Client: The target is the molybdopterin synthase sulfur carrier subunit from a Candidatus Verstraetearchaeota archaeon: MPIRVKFLAVLKPLASSPELLVDPSINSLEQLVEYLTRTQPKQFVDRFISHESRWLRPDILVFINGVDARLLGHKSAKLSDGDEVVFLPTVHGG

The starting design is a 67-residue minibinder: MLSAPEARMARFYEYVVREYGGGPFYYLYRRYAREMEYLSEEDQEVLVEKFKENVEYLLRKAEEAQQ

Computed backbone of the complex, before any changes:
């Protein structure tokens, strides 16, 4: 089963699709974020990644099966087959 | 002025503080309350549900740690 990825708020119209199915060979939030950076439109990436830190903008909330990724190890949070990942940005975070 | 979802999340947080104490939930609530200000009402509803789910997650993990 793939990993299901959903984009909400300002990311939704910028993403190639509001929902994506991602290869389960991706095993961590870090790998997922790197994959999205490589595959999504430039306008999406500009709103998704902080230029300064080169990581996910700090005001983007991430939920893995409903659980905040900050409670699961942040970058190292594990992803498994069939997981759902939701990205919820704030408009002015950044 | 609080939106209806913002008010519901605040009331749920007050309940959680009364029942379980506020310590582990304070920073989660504070972060989400701040983010609510910038969201549409539709996305605010999503965040209220996520707050409840994550409070429940933290309560389960605390129970498991006592086992």
């Amino acid at each position: 089963m793939p990993i299901r990825v959903k984009f909400l708020a300002v990311l939704k119209p910028l993403a190639s699709s509001p929902e994506l199915l991602v290869d389960p060979s991706i095993n961590s939030l870090e790998q997922l974020v790197e994959y999205l950076t490589r595959t999504q439109p430039k306008q999406f990436v500009d709103r998704f990644i902080s230029h300064e830190s080169r990581w996910l903008r700090p005001d983007i909330l991430v939920f893995i099966n409903g659980v905040d990724a900050r409670l699961l190890g942040h970058k190292s949070a594990k992803l498994s087959d069939g997981d759902e990942v939701v990205f919820l940005p704030t408009v002015h975070g950044g | 002025m609080l939106s209806a979802p913002e008010a519901r999340m605040a009331r749920f947080y007050e309940y959680v503080v009364r029942e379980y104490g506020g310590g582990p939930f304070y920073y989660l609530y504070r972060r989400y309350a701040r983010e609510m200000e910038y969201l549409s009402e539709e996305d605010q509803e999503v965040l209220v549900e996520k707050f409840k789910e994550n409070v429940e997650y933290l309560l389960r993990k605390a129970e498991e740690a006592q086992q």

Where do they meet?

Consultant: The target offers hydrophobic strand residues L61, F63 and L88, a loop carrying G66, V67 and D68, a helix with R70 and L71, and a tail including T90, V91 and H92. The binder covers this site with helices 2 and 3. All structures here are computed rather than measured, as is every judgment of whether binding rises or falls.

Client: For the first round, predict the effect of Y38G on complex formation.

Consultant: Complex formation is predicted to be favoured. Y38, on binder helix 2, lies against target H92, whereas glycine only grazes target V91. Binder R34 takes over the H92 contact, and binder E35 loses its hydrogen bond to target T90. Removing the ring may give the target's tail room to settle. This variant becomes the parent, the design that further substitutions are made on and compared with.

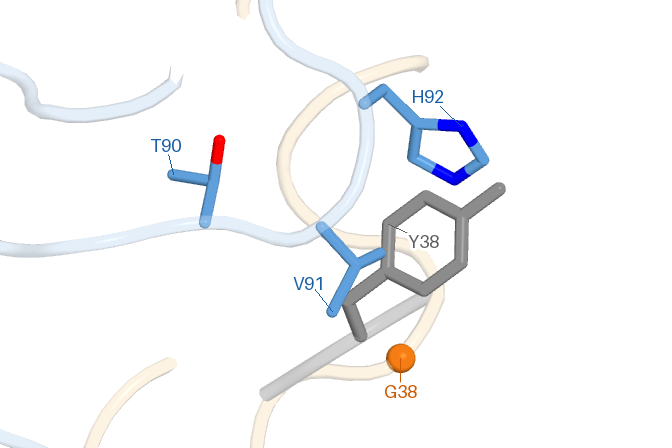
Y38G beside target T90, V91 and H92, with the old side chain gray, the new orange and target residues blue. Each close-up shows one of several predicted models, with close polar atoms joined by dashes; the text goes by what most predictions agree on, which may be fewer bonds.

Client: Does R31A weaken or strengthen the grip?

Consultant: It greatly weakens the predicted grip. R31, on binder helix 2, rests against target R70 despite their shared positive charge, and the alanine variant has no reliable placement. Alanine removes the repulsion, but perhaps also a useful contact surface.

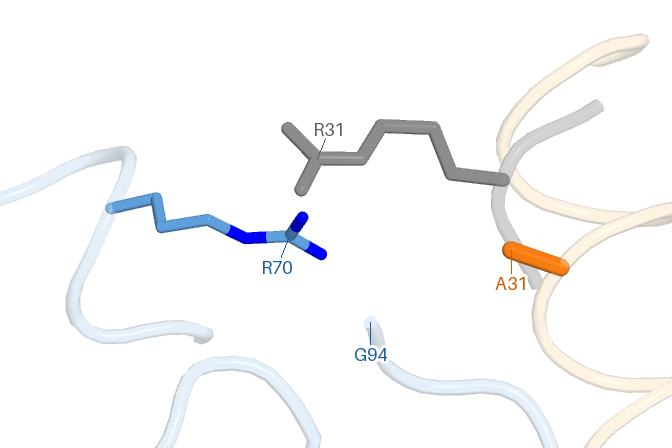
R31A with target R70 and G94.

Client: Claim: the A4P variant and the parent bind about equally. True or false?

Consultant: False; the variant is predicted to bind better. Neither residue at this position in binder helix 1 keeps a contact with the target, so the interface offers no explanation. Proline can suit the first turn of a helix, though that is conjecture here. A4P joins the parent.

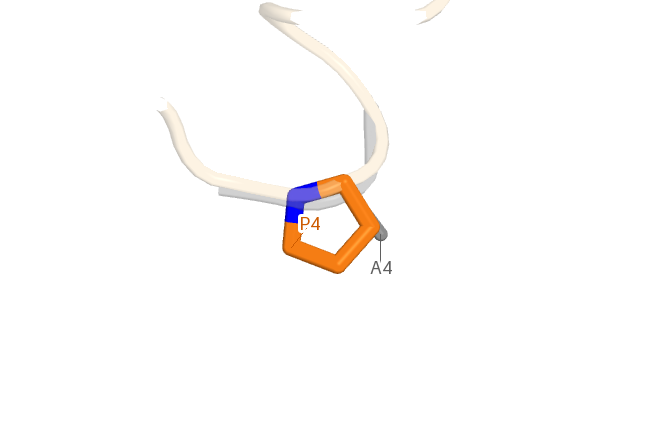
A4P, with no target residue near enough to draw.

Client: Your verdict on D43L: help, hindrance or neither?

Consultant: A major hindrance to modelled binding. D43, on binder helix 3, touches target L88; leucine meets target A9 instead. Binder E35 loses its salt bridge with target R70 and its contact with target L61, and binder R31 leaves R70. New hydrogen bonds to target P58 and T90 apparently do not compensate. A hydrophobic neighbour does not guarantee that leucine will fit.

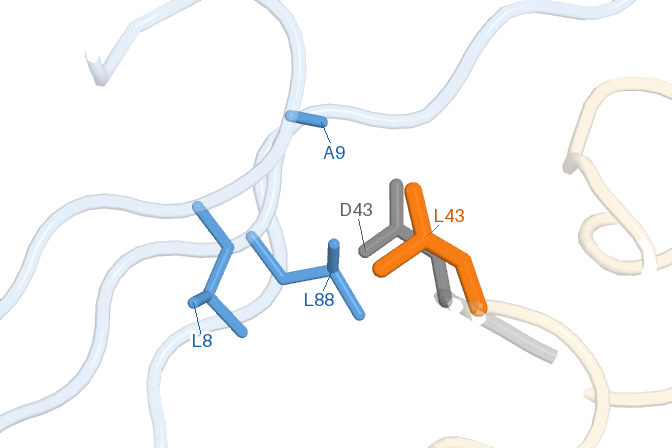
D43L with target L8, A9 and L88.

Client: Would R31Q+Y57A be a gain or a loss?

Consultant: A large predicted loss. In the parent, binder R31 meets target R70, while Y57 on binder helix 3 covers target V67 and L71. The variant finds no dependable docking position. Losing the aromatic cover could matter, but the two effects cannot be separated.

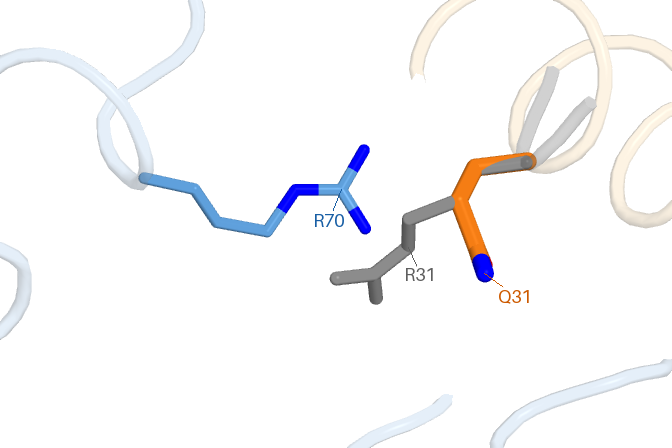
R31Q near target R70, with the variant laid onto the parent's pose.

Client: What does R31H do to complex formation?

Consultant: It is predicted to be strongly disfavoured. Histidine keeps the contact with target R70, adds a hydrogen bond to it and reaches target L61. However, binder E35 exchanges its L61 contact and R70 salt bridge for a hydrogen bond to target T90, and binder L39 leaves T90. The local gains seem to cost more elsewhere.

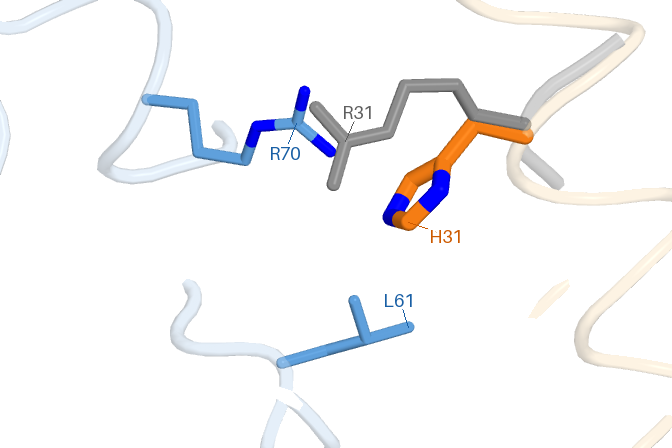
R31H with target L61 and R70.

Client: Does Y32M tighten or loosen the grip?

Consultant: It loosens the computed grip severely. Y32, on binder helix 2, sets its ring against target F63 and hydrogen-bonds to target D68. With methionine, no convincing complex emerges, plausibly because it supplies neither a flat ring nor a hydroxyl.

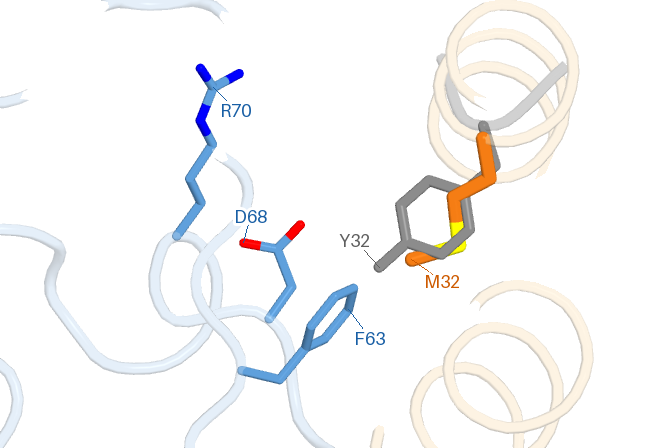
Y32M with target F63, D68 and R70.

Client: True or false: G38L binds about as well as the parent?

Consultant: False; it is predicted to bind far worse. Binder G38 just brushes target V91, and leucine leaves the binding mode uncertain. A branched side chain may crowd the target's tail.

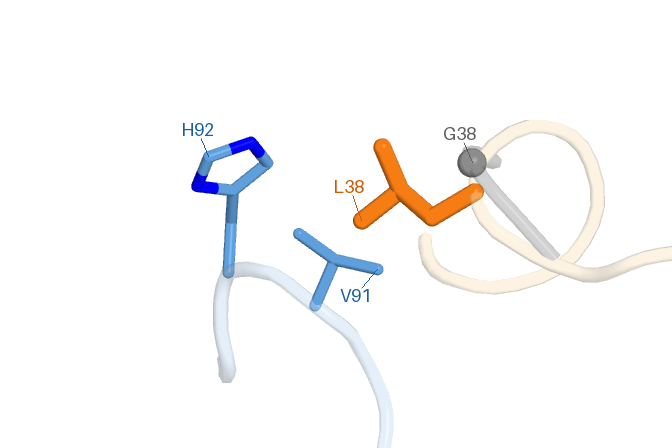
G38L with target V91 and H92.

Client: Is L58M a help or a hindrance?

Consultant: A serious hindrance, by prediction. L58, on binder helix 3, sits against target L71, and the methionine variant cannot be placed with confidence. Both side chains are hydrophobic, so leucine's branched shape and lower flexibility may be what counts.

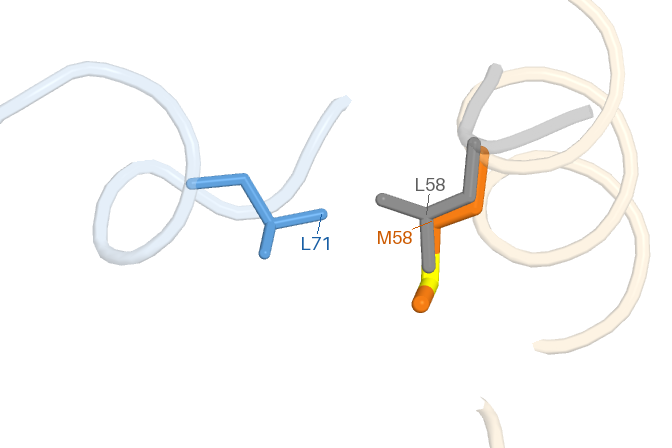
L58M with target L71.

Client: Gain or loss for L39Y?

Consultant: A heavy loss in expected binding. L39, in the binder loop between helices 2 and 3, nestles against target T90. With tyrosine there is no clear bound arrangement, suggesting that the long ring does not fit there.

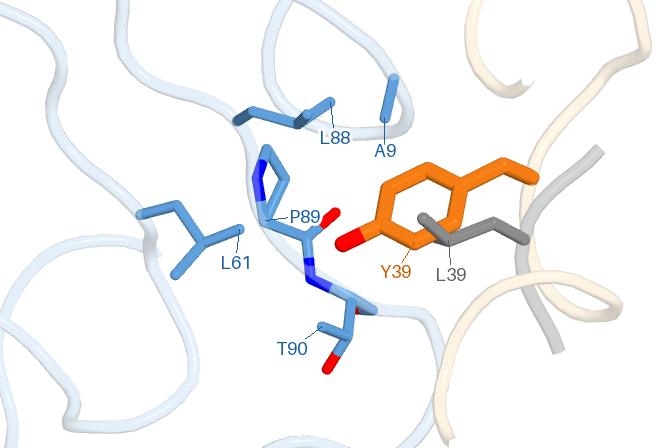
L39Y with target A9, L61, L88, P89 and T90.

Client: Predict how Y57F affects complex formation.

Consultant: It is strongly disfavoured in the prediction. Phenylalanine covers target V67 and L71 just as tyrosine does, so the contacts do not explain the drop. The only chemical difference is the hydroxyl, which seems to matter without an identified partner on the target.

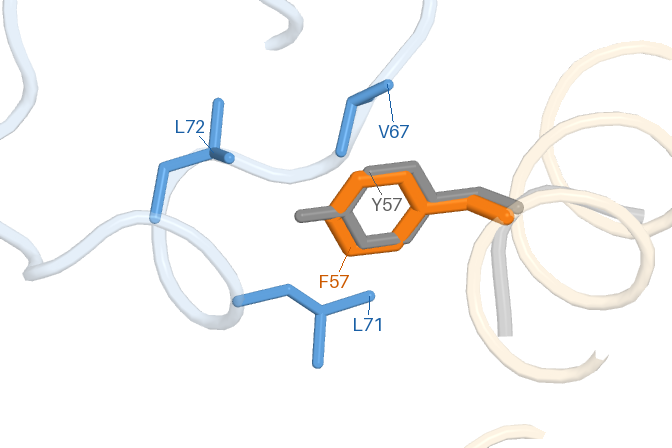
Y57F with target V67, L71 and L72.

Client: Does A62Q weaken or strengthen the hold?

Consultant: It strengthens the predicted hold. Neither alanine nor glutamine at this position in binder helix 3 makes lasting contact with the target, leaving the cause open. A polar, helix-compatible side chain might suit the binder's own surface. A62Q is carried forward with Y38G and A4P.

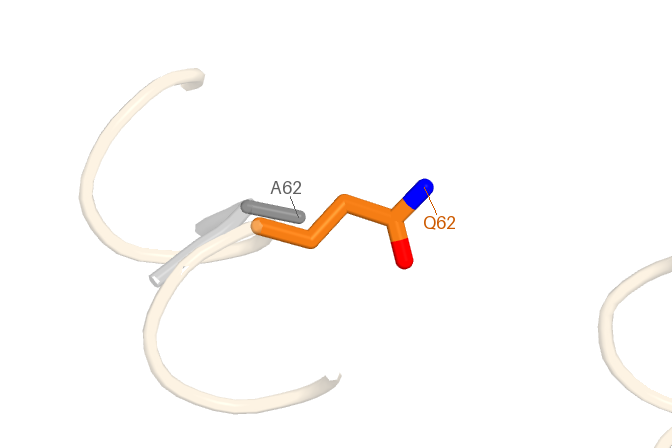
A62Q, with no target residue close enough to show.

Client: Claim: Y32W leaves binding about the same. True or false?

Consultant: False; computed binding is far worse. Where tyrosine engages target F63 and D68, tryptophan yields no trustworthy placement. Taken with methionine, this suggests that the site needs tyrosine's particular size and hydroxyl position, beyond simple hydrophobic bulk.

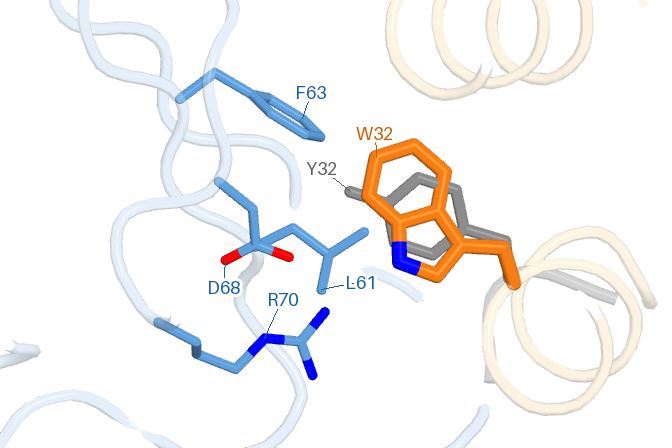
Y32W with target L61, F63, D68 and R70.

Client: What is your verdict on V46L?

Consultant: A large hindrance to predicted binding. V46, on binder helix 3, leans on target L8, which leucine only skims despite being larger. Binder E35 and L39 gain contacts with target H92 and L88 respectively, but the salt bridge to target R70 goes, as does binder N54's packing against target D68. The longer side chain may shift the whole interface.

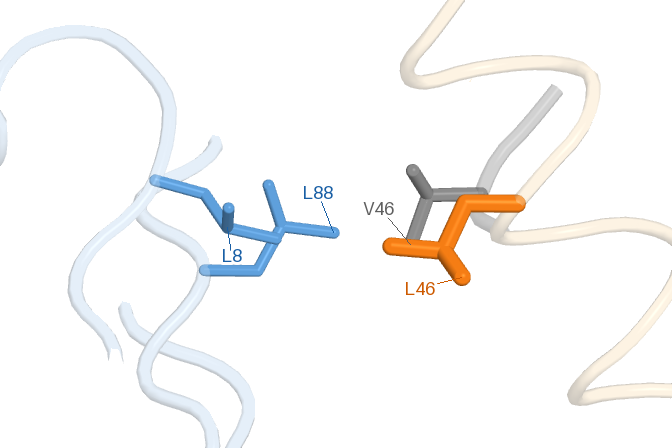
V46L with target L8 and L88.

Client: Would G38R be a gain or a loss?

Consultant: A predicted loss. Arginine contacts target V91 more fully than glycine, and the binder adds interactions with target P58, L61 and T90. Yet binder R34 loses target H92, and binder E35 loses target L61 and its bridge to target R70. Filling this space appears to displace better contacts.

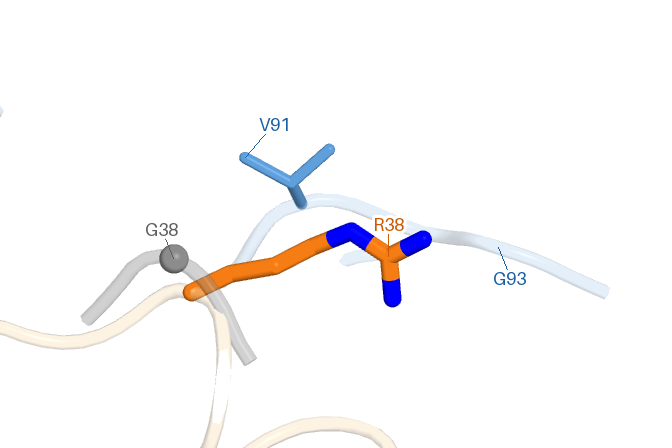
G38R with target V91 and G93.

Client: How does complex formation fare with G38N?

Consultant: It is predicted to be disfavoured. Where glycine grazes target V91, asparagine meets target H92, which binder R34 gives up. Binder E35 again loses target L61 and R70, despite gains elsewhere with target P58 and L61. Tyrosine, leucine, arginine and asparagine all trail glycine, pointing to a need for space or backbone freedom.

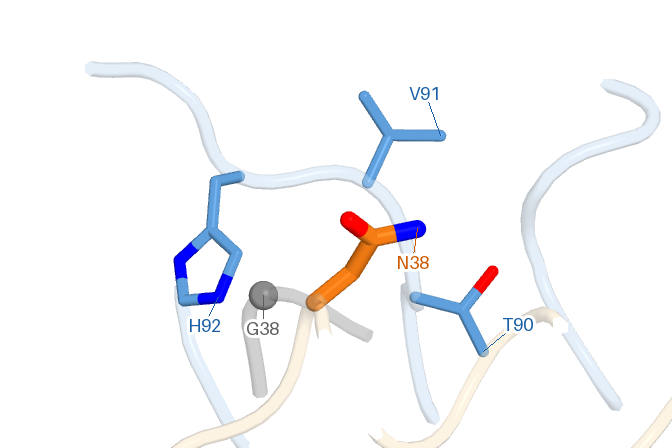
G38N with target T90, V91 and H92.

Client: Is the grip stronger or weaker with L39V?

Consultant: Much weaker, as modelled. Leucine reaches target T90, whereas the valine variant has no well-defined bound position. Valine is shorter and branches nearer the backbone; since tyrosine also fares badly, this spot seems to select for leucine's size and shape.

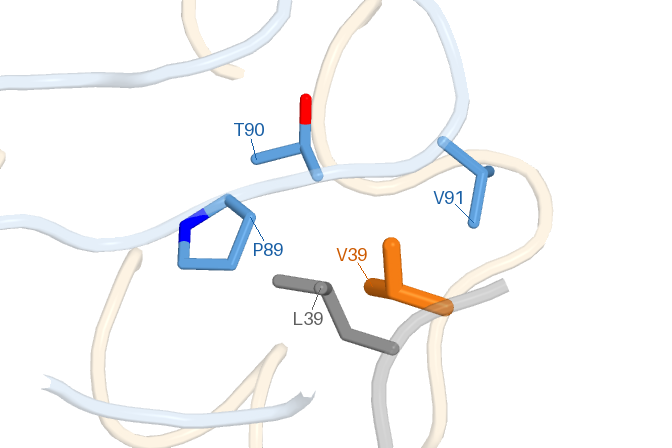
L39V with target P89, T90 and V91.

Client: True or false: the E35R variant and the parent bind about equally?

Consultant: False; the variant is expected to bind better. On binder helix 2, arginine keeps glutamate's contacts with target L61 and T90 but gives up the salt bridge to target R70. Binder R31 now pairs with target D68, and binder Y32 gains target L61, while binder R34 and E37 let go of target H92. The new interactions may outweigh those losses, so neither the old bridge nor the H92 contacts look indispensable. E35R enters the parent.

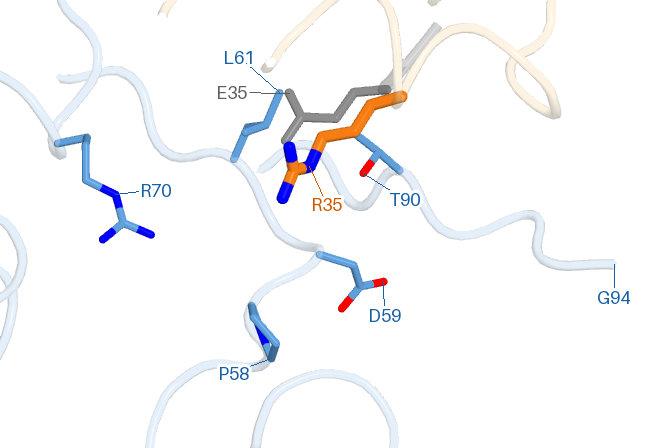
E35R with target P58, D59, L61, R70, T90 and G94.

Client: And R31D+N54S: help, hindrance or neither?

Consultant: A help to predicted binding, and both are kept. Binder D31 trades arginine's salt bridge with target D68 for one with target R70, turning repulsion there into attraction. On binder helix 3, N54 hydrogen-bonds to the backbone of target G66 and D68 and touches target V67 and L71; the smaller serine retains only the D68 bond. Binder R35 gains hydrogen bonds to target T90 and the target D59 backbone, though it now lies near the like-charged R70. Charge pairing could explain why aspartate fares differently from alanine, glutamine and histidine, but the parent has changed too, and neither substitution is tested alone.

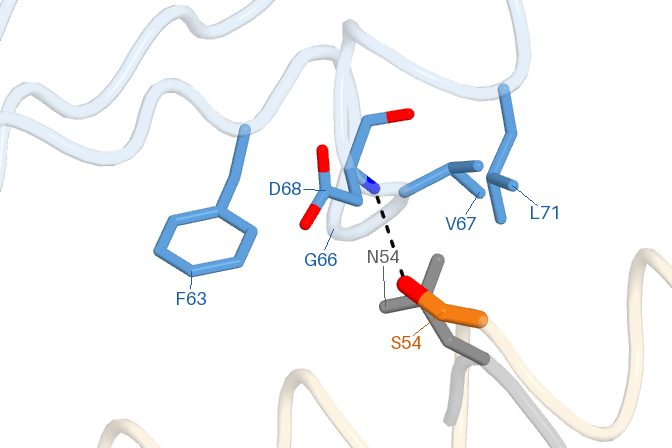
N54S with target F63, G66, V67, D68 and L71.

Client: Which design is best overall?

Consultant: The one carrying A4P+R31D+E35R+Y38G+N54S+A62Q. It is predicted to bind far better than the start, with a confidently modelled interface: MLSPPEARMARFYEYVVREYGGGPFYYLYRDYARRMEGLSEEDQEVLVEKFKESVEYLLRKQEEAQQ

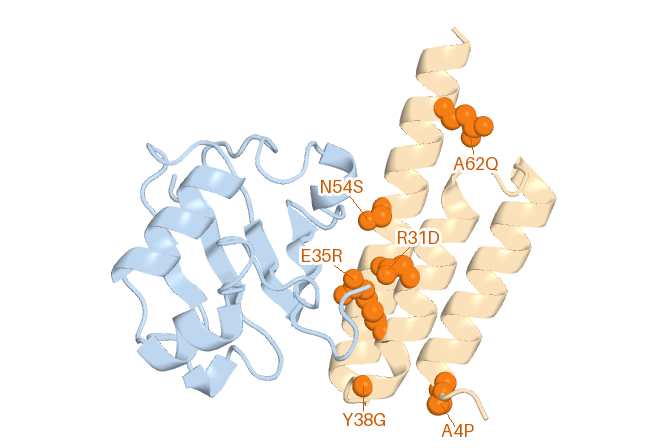
The final complex, with the target pale blue, the binder pale orange and side chains that differ from the start as orange spheres.

Client: So what does this target want from a binder?

Consultant: On binder helix 2, the predictions favour tyrosine at 32, covering target L61 and F63 while bonding to target D68. They favour arginine at 35, stretching across target L61 to bond with target T90 and the backbone of target P58 and D59. Aspartate at 31 complements target R70, at least alongside binder R35 and S54, the serine holding the D68 backbone.

Around these, they favour closely fitted hydrophobic side chains: binder L39 on target L88 and T90, binder V46 on target L8, binder Y57 over target V67, L71 and L72, and binder L58 on target L71. Binder L47, K50 and E53 also touch the target but are untested. In the binder, glycine is preferred at 38 and aspartate over leucine at 43, while P4 and Q62 help without steady contact.

The predictions argue against bulk at binder position 38, alanine or histidine at 31, and assuming that similar residues are interchangeable: even conservative substitutions at 32, 39, 46, 57 and 58 sharply reduce computed binding.